Engineer: The target is a BrnT family toxin from Pseudomonadota.

Target sequence: MIKFEWDSAKAAANIKKHGVSFEEAQTVFYDEFAIQFFDDDHSSDEERFLLLGMSTGARLLLVAHCEREAGHIIRIISARKATKRESTFYGK

Starting binder: NKRKEMMERMQRYQKELRYLRQRLEENATEEIKEKGRKLIEFLEKQEYLSIPVQVGIEKLKELLAQ

Structure prediction before any mutation:
């Protein structure tokens, strides 16, 4: 069972900045066509990932997250709409 | 690079799961069903699976249960 967590203040800021709720971002994780990448630009003691996938709101999103407990806990860090260039990676 | 290899492996698993699901939807032979069961058994023994692979496994299980 996968559990999601996030900082509520960051979730509110993400809506203001990007127009994307973390609740919508959470739905991207259930897209079987989603593509996961390492986020090497933000690497620290905790590995960061980017997930490119379709939300239930029919938007292609890029979701930055960390995985804990071998992927059983997902911490959502940020979410935004994919760029046109990023969209070309989806569905391959 | 171990990180790159892991992500490529997850993408390969994702593609294989989609392929078998498509074949089952087109022509549900016992051979294809057995391949699906063996792939799920192999994947469920892995120490790490990305979320898209986990979702693909659950969708394939749903088709096999029909």

Analyst: Every structure and outcome here reflects a computed view of the interface, not a laboratory measurement.

Engineer: Glutamate in place of the binder's Lys15 would impair recognition of the target. True?

Analyst: Not true; predicted recognition stays steady. Lys15, in helix 1, only grazes target Lys92, and glutamate finds no lasting partner, which probably explains why reversing the charge matters little. The starting design remains the running best.

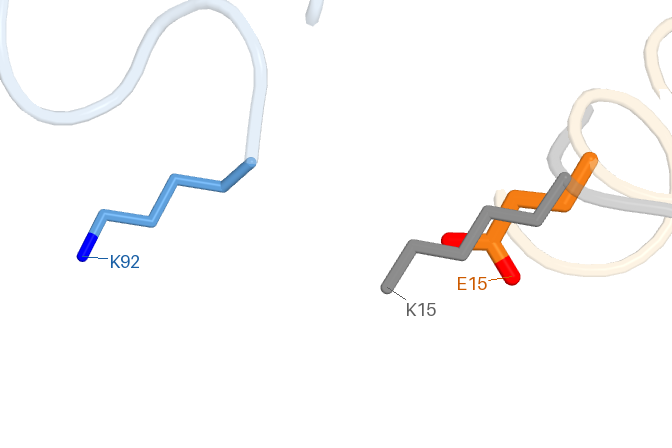
Glutamate in place of Lys15 near target Lys92, with the old side chain gray, the new one orange and the target blue. Only one of the repeated predictions is pictured each time, with dashes for its possible hydrogen bonds; only those that persist from model to model count as bonds in the text.

Engineer: Is binding preserved with isoleucine in place of Gln11, arginine in place of Gln14 and glutamate in place of Tyr48?

Analyst: No, predicted binding is reduced. Gln11 only brushes the target, but Gln14 hydrogen-bonds to the backbone of target Glu32 and Ala34, and the binder's loop residue Tyr48 bonds to target Gln36 and Glu67. The variant cannot be placed reliably, and no single substitution can be blamed.

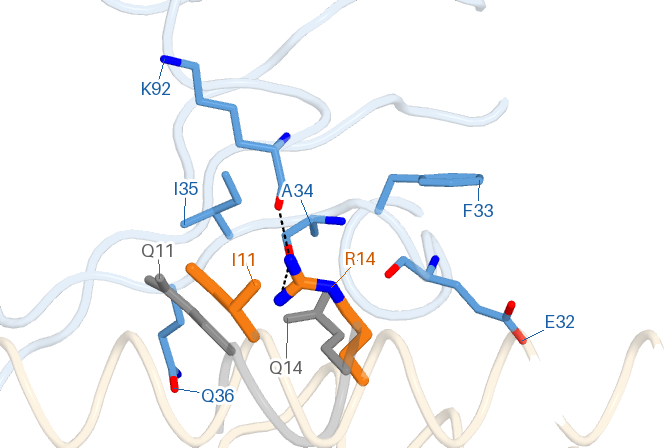
Arginine in place of Gln14 and isoleucine in place of Gln11, beside target Glu32 through Gln36.

Engineer: Up, down or flat: how does glutamate in place of Gln14, alone, affect binding?

Analyst: Down, in the prediction, with no dependable docking arrangement. Glutamine's amide can donate hydrogen bonds to backbone carbonyls. Glutamate has a similar shape but cannot, and it brings negative charge near target Glu32; either could explain the loss.

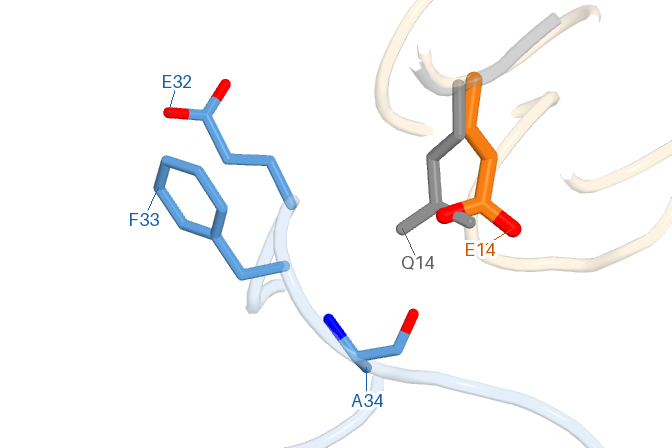
Glutamate in place of Gln14, beside target Glu32, Phe33 and Ala34.

Engineer: Tell me plainly whether lysine in place of Arg21, with leucine in place of Tyr48, helps or harms binding.

Analyst: Neither, really, as modelled. Lysine keeps the salt bridge to target Glu32. Leucine gives up tyrosine's hydrogen bonds, but new contacts may compensate: binder Ile51, Pro52 and Lys59 reach target Glu67, Leu51 and Tyr30, respectively. Neither substitution is kept.

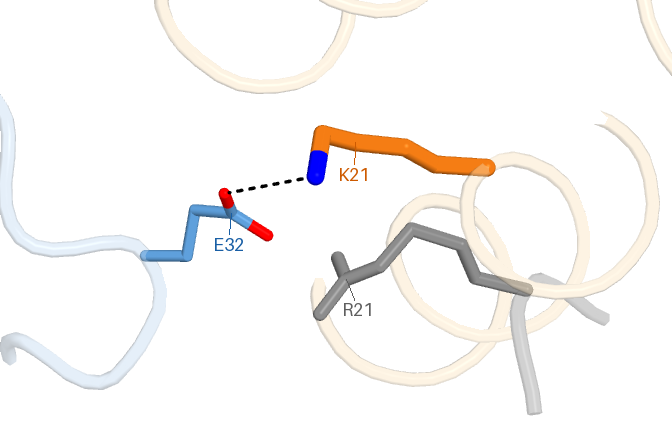
Lysine in place of Arg21, beside target Glu32.

Engineer: Tyrosine in place of Arg21, tryptophan in place of Ile51 and isoleucine in place of Pro52 would impair recognition. True?

Analyst: True, predicted recognition is impaired. In helix 3 of the running best, Ile51 rests against target Ile2, Phe29 and Ile74, and Pro52 against target Ala34. Tryptophan may be too bulky there, and tyrosine cannot form Arg21's salt bridge, but the variant's placement is too uncertain to tell.

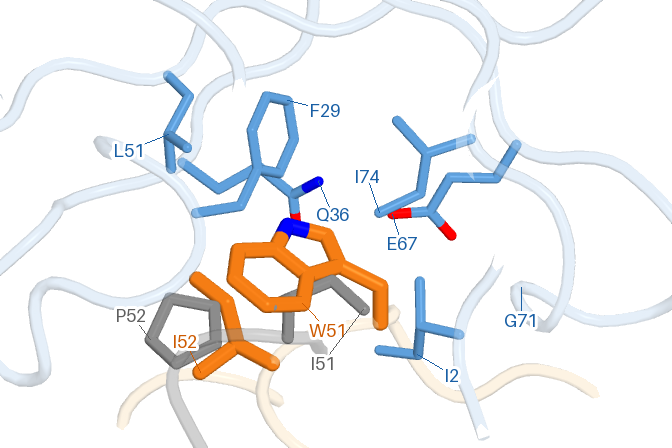
Tryptophan in place of Ile51 and isoleucine in place of Pro52, near target Ile2, Phe29, Leu51 and Ile74.

Engineer: Is binding preserved with glycine in place of Ile51?

Analyst: Preserved and greatly improved, by prediction. Isoleucine's hydrophobic contacts give way to a hydrogen bond from the glycine backbone to target Glu67. Binder Gln54 gains contacts with target Ala70 and Gly71, and binder Met7 with target Phe37, although Gln14 loses its backbone bonds. Removing the side chain plausibly lets helix 3 settle into a better position. This becomes the running best.

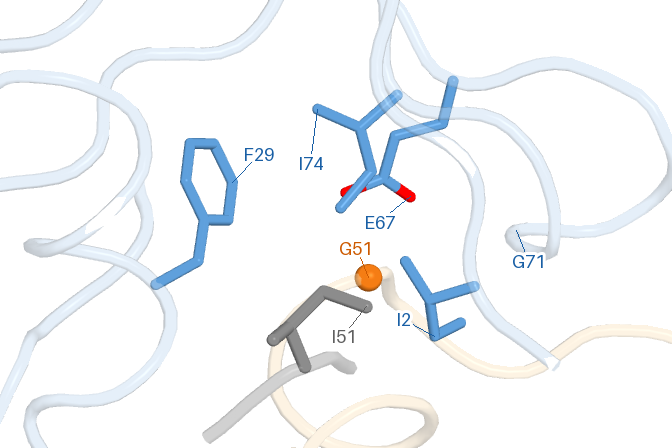
Glycine in place of Ile51, near target Ile2, Phe29, Glu67 and Ile74.

Engineer: Up, down or flat for valine in place of Pro52, asparagine in place of Gln54 and isoleucine in place of Val55?

Analyst: Predicted binding goes far up. Position 52 moves from target Gln36 to the hydrophobic Phe29 and Leu51, which suit valine. Asn54 touches target Ile2 and bonds to the backbone of Gly71 instead of Ala70. Ile55 keeps valine's contacts with target Ile2, Phe29 and Tyr30. Elsewhere on the binder, Gln14 regains its bonds and Lys59 loses a salt bridge to target Glu32. Better nonpolar packing may be responsible, though no substitution is isolated. All three enter the running best.

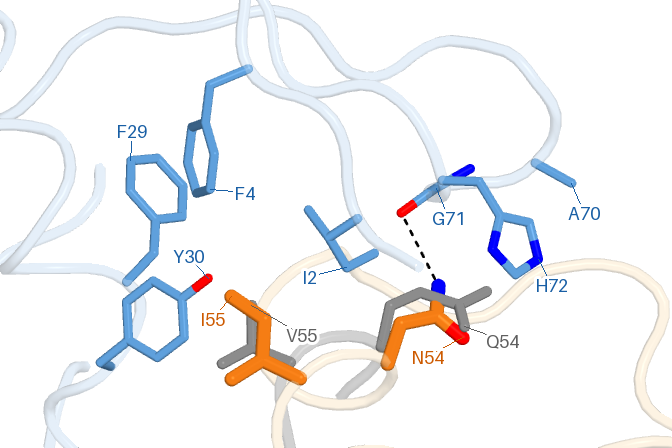
Asparagine in place of Gln54 and isoleucine in place of Val55, near target Ile2, Phe29, Tyr30 and Gly71.

Engineer: Do lysine in place of Arg3, isoleucine in place of Arg18 and histidine in place of Tyr48 help or harm?

Analyst: They harm predicted binding badly. Arg3 pairs with target Asp40 and Glu47, whereas lysine keeps only the Glu47 bridge. Ile18 loses arginine's bond to the target's Glu32 backbone and its contact with Phe33. His48 still touches target Ala70 but lacks the bond to Glu67. These losses probably add up.

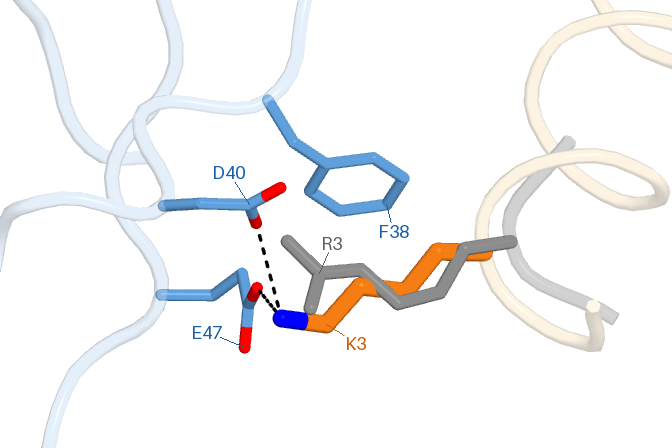
Lysine in place of Arg3, beside target Phe38, Asp40 and Glu47.

Engineer: Isoleucine in place of both Leu49 and Glu58 would impair recognition. True?

Analyst: True, according to the prediction. Loop position 49 hardly meets the target either way. Glu58, in helix 3, lies against target Met1 and Ile2 and hydrogen-bonds to their backbone, while isoleucine merely touches Met1. That looks the likelier cause, though binder Lys59 also leaves target Tyr30.

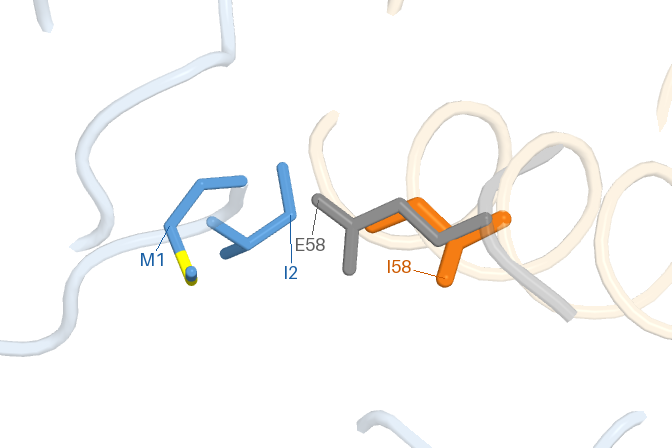
Isoleucine in place of Glu58, beside target Met1 and Ile2.

Engineer: Is binding preserved with isoleucine in place of Met6 and methionine in place of Leu49?

Analyst: No, it is predicted to fall. Met6, in helix 1, leans on target Phe38, which the shorter, branched isoleucine scarcely reaches. Position 49 stays peripheral, and binder Lys59 again loses target Tyr30. Poorer coverage of the Phe38 ring is a plausible reason.

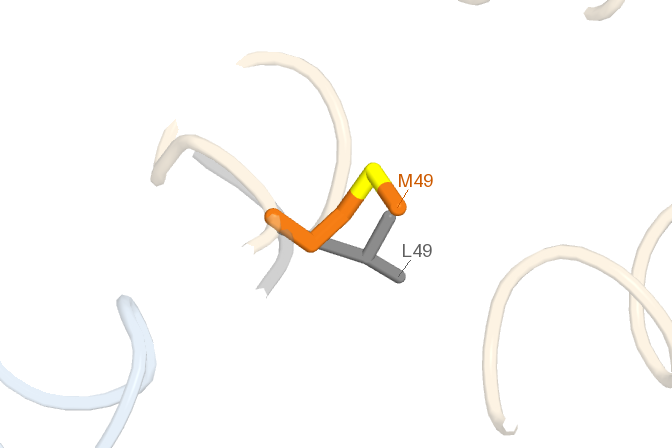
Methionine in place of Leu49, with no target residue near enough to draw.

Engineer: Up, down or flat for lysine in place of Asn54 and methionine in place of Gly56?

Analyst: Up, as computed. Lys54 lies along target Ile2 and Gly71 and bonds to the Ala70 backbone. Met56 reaches target Glu32, where glycine has no stable contact. Binder Gln11 and Tyr48 gain hydrogen bonds to target Ala34 and Gln36, respectively, while binder Gly51 and Lys59 lose theirs. Longer reach may help at either position, and both substitutions join the running best.

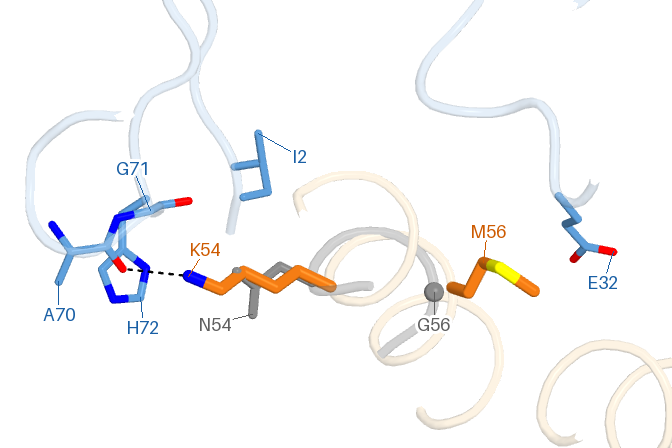
Lysine in place of Asn54 and methionine in place of Gly56, near target Ile2, Glu32, Ala70 and Gly71.

Engineer: Does threonine in place of Gln14 help or harm?

Analyst: It harms modelled binding severely. Threonine appears too short to bond to the backbone of target Glu32 and Ala34, and only skims Glu32. The newly gained bonds from binder Gln11 and Tyr48 disappear too.

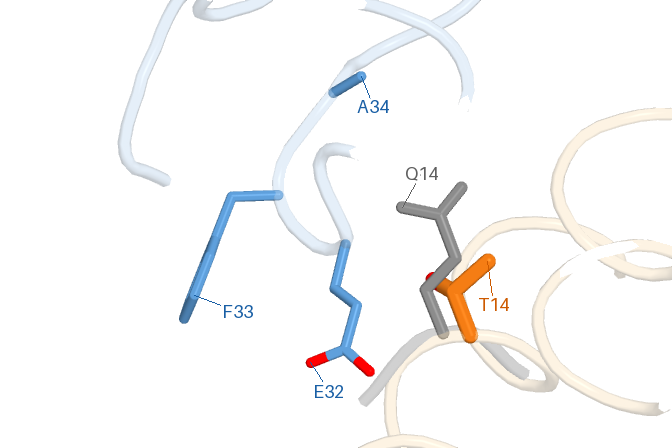
Threonine in place of Gln14, beside target Glu32, Phe33 and Ala34.

Engineer: Glutamate in place of Lys54, with leucine in place of Met56, would impair recognition. True?

Analyst: True, and the predicted loss is large. Leucine still touches target Glu32, but Glu54 keeps only target Ile2, losing Gly71 and the Ala70 bond. Glutamine, asparagine and lysine at 54 can all donate a hydrogen bond to that target loop, and glutamate cannot. That makes it the likelier culprit, though leucine may contribute.

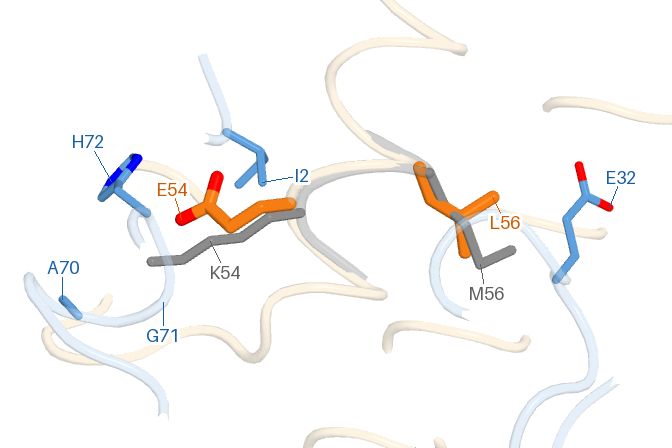
Glutamate in place of Lys54 and leucine in place of Met56, near target Ile2, Glu32, Ala70 and Gly71.

Engineer: Is binding preserved with tyrosine in place of Arg18?

Analyst: Yes, essentially preserved in the prediction. Tyrosine covers target Glu32 and Phe33 as arginine does, though without the backbone bond, and binder Gln11 loses its bond too. Covering those residues may matter more here than charge. The running best keeps arginine.

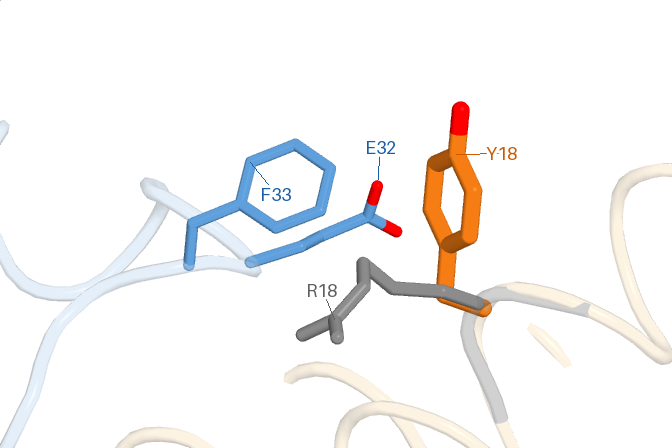
Tyrosine in place of Arg18, beside target Glu32 and Phe33.

Engineer: Up, down or flat for glutamate in place of Val52?

Analyst: Sharply down, as predicted. Valine nestles against target Phe29 and Leu51, while glutamate makes only glancing contacts. A carboxylate is probably costly to bury in that hydrophobic patch, especially near target Asp31 and Glu32.

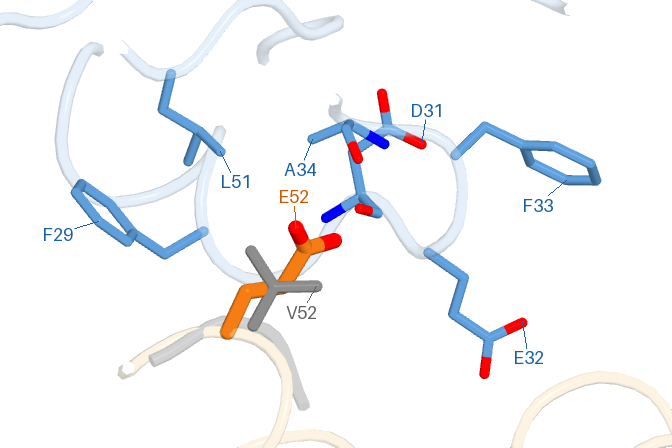
Glutamate in place of Val52, near target Phe29, Asp31, Glu32 and Leu51.

Engineer: Tell me whether isoleucine in place of Gln14, with glycine in place of Arg18, helps or harms.

Analyst: It greatly harms expected binding. Isoleucine touches target Glu32, but its side chain cannot hydrogen-bond. Glycine gives up both target Phe33 and the bond to the Glu32 backbone. Both substitutions loosen contact with the same target segment, so their shares cannot be separated.

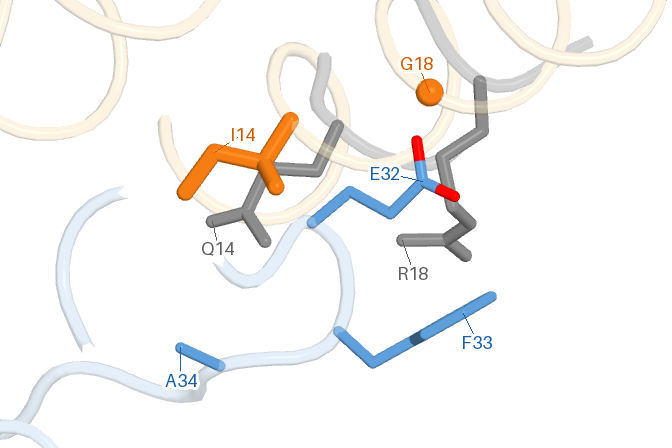
Isoleucine in place of Gln14 and glycine in place of Arg18, beside target Glu32, Phe33 and Ala34.

Engineer: Lysine in place of Arg18, with leucine in place of both Arg21 and Val52, would impair recognition. True?

Analyst: True, predicted recognition suffers heavily. Lys18 keeps target Phe33 but loses Glu32. Leu21 cannot form the salt bridge to target Glu32, which now sits near the like charge of binder Glu25. Leu52 holds target Phe29 but loses Leu51, suggesting that shape matters as well as hydrophobicity. Any of these could contribute.

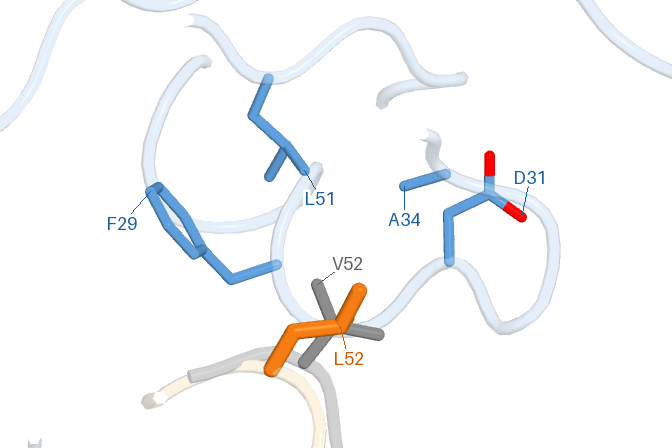
Leucine in place of Val52, near target Phe29, Asp31, Ala34 and Leu51.

Engineer: Which design comes out best overall?

Analyst: The one carrying Gly51, Val52, Lys54, Ile55 and Met56. It is predicted to bind far better than the start, with a confidently modelled interface.

Its sequence: NKRKEMMERMQRYQKELRYLRQRLEENATEEIKEKGRKLIEFLEKQEYLSGVVKIMIEKLKELLAQ

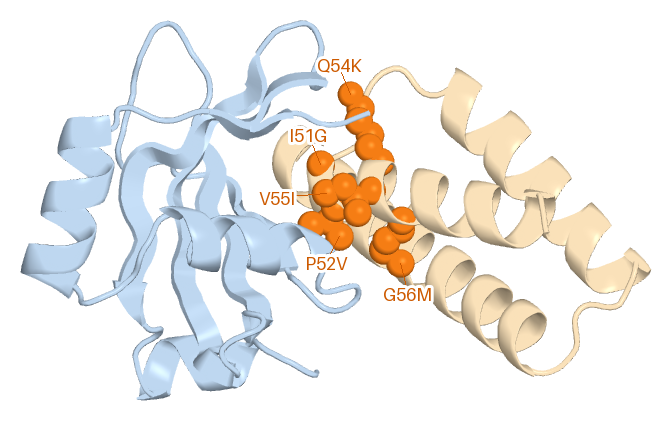
The whole final complex, with the target pale blue, the binder pale orange and side chains that differ from the start as orange spheres.

Engineer: What does this target want from a binder?

Analyst: The predictions favor hydrogen bonds to its exposed backbone alongside closely fitted hydrophobic packing. In binder helix 1, the clearest preference is glutamine at 14, reaching target Glu32 and Ala34. Arginine or tyrosine at 18 covers target Phe33. Combined substitutions suggest, less firmly, arginine at 3 for target Asp40 and Glu47, methionine at 6 for target Phe38, and a positive charge at 21 for target Glu32.

In helix 3, they favor glycine over isoleucine at 51, and valine at 52 with isoleucine at 55 around target Phe29. They also appear to favor a hydrogen-bond donor at 54, with lysine doing best alongside methionine at 56, and glutamate at 58 for the backbone of target Met1 and Ile2. Binder position 15 looks tolerant, and Tyr48 is replaceable in at least one combination.

The predictions argue against shortening Gln14 or removing its amide, placing bulk at 51, and introducing negative charge at 14, 52 or, probably, 54.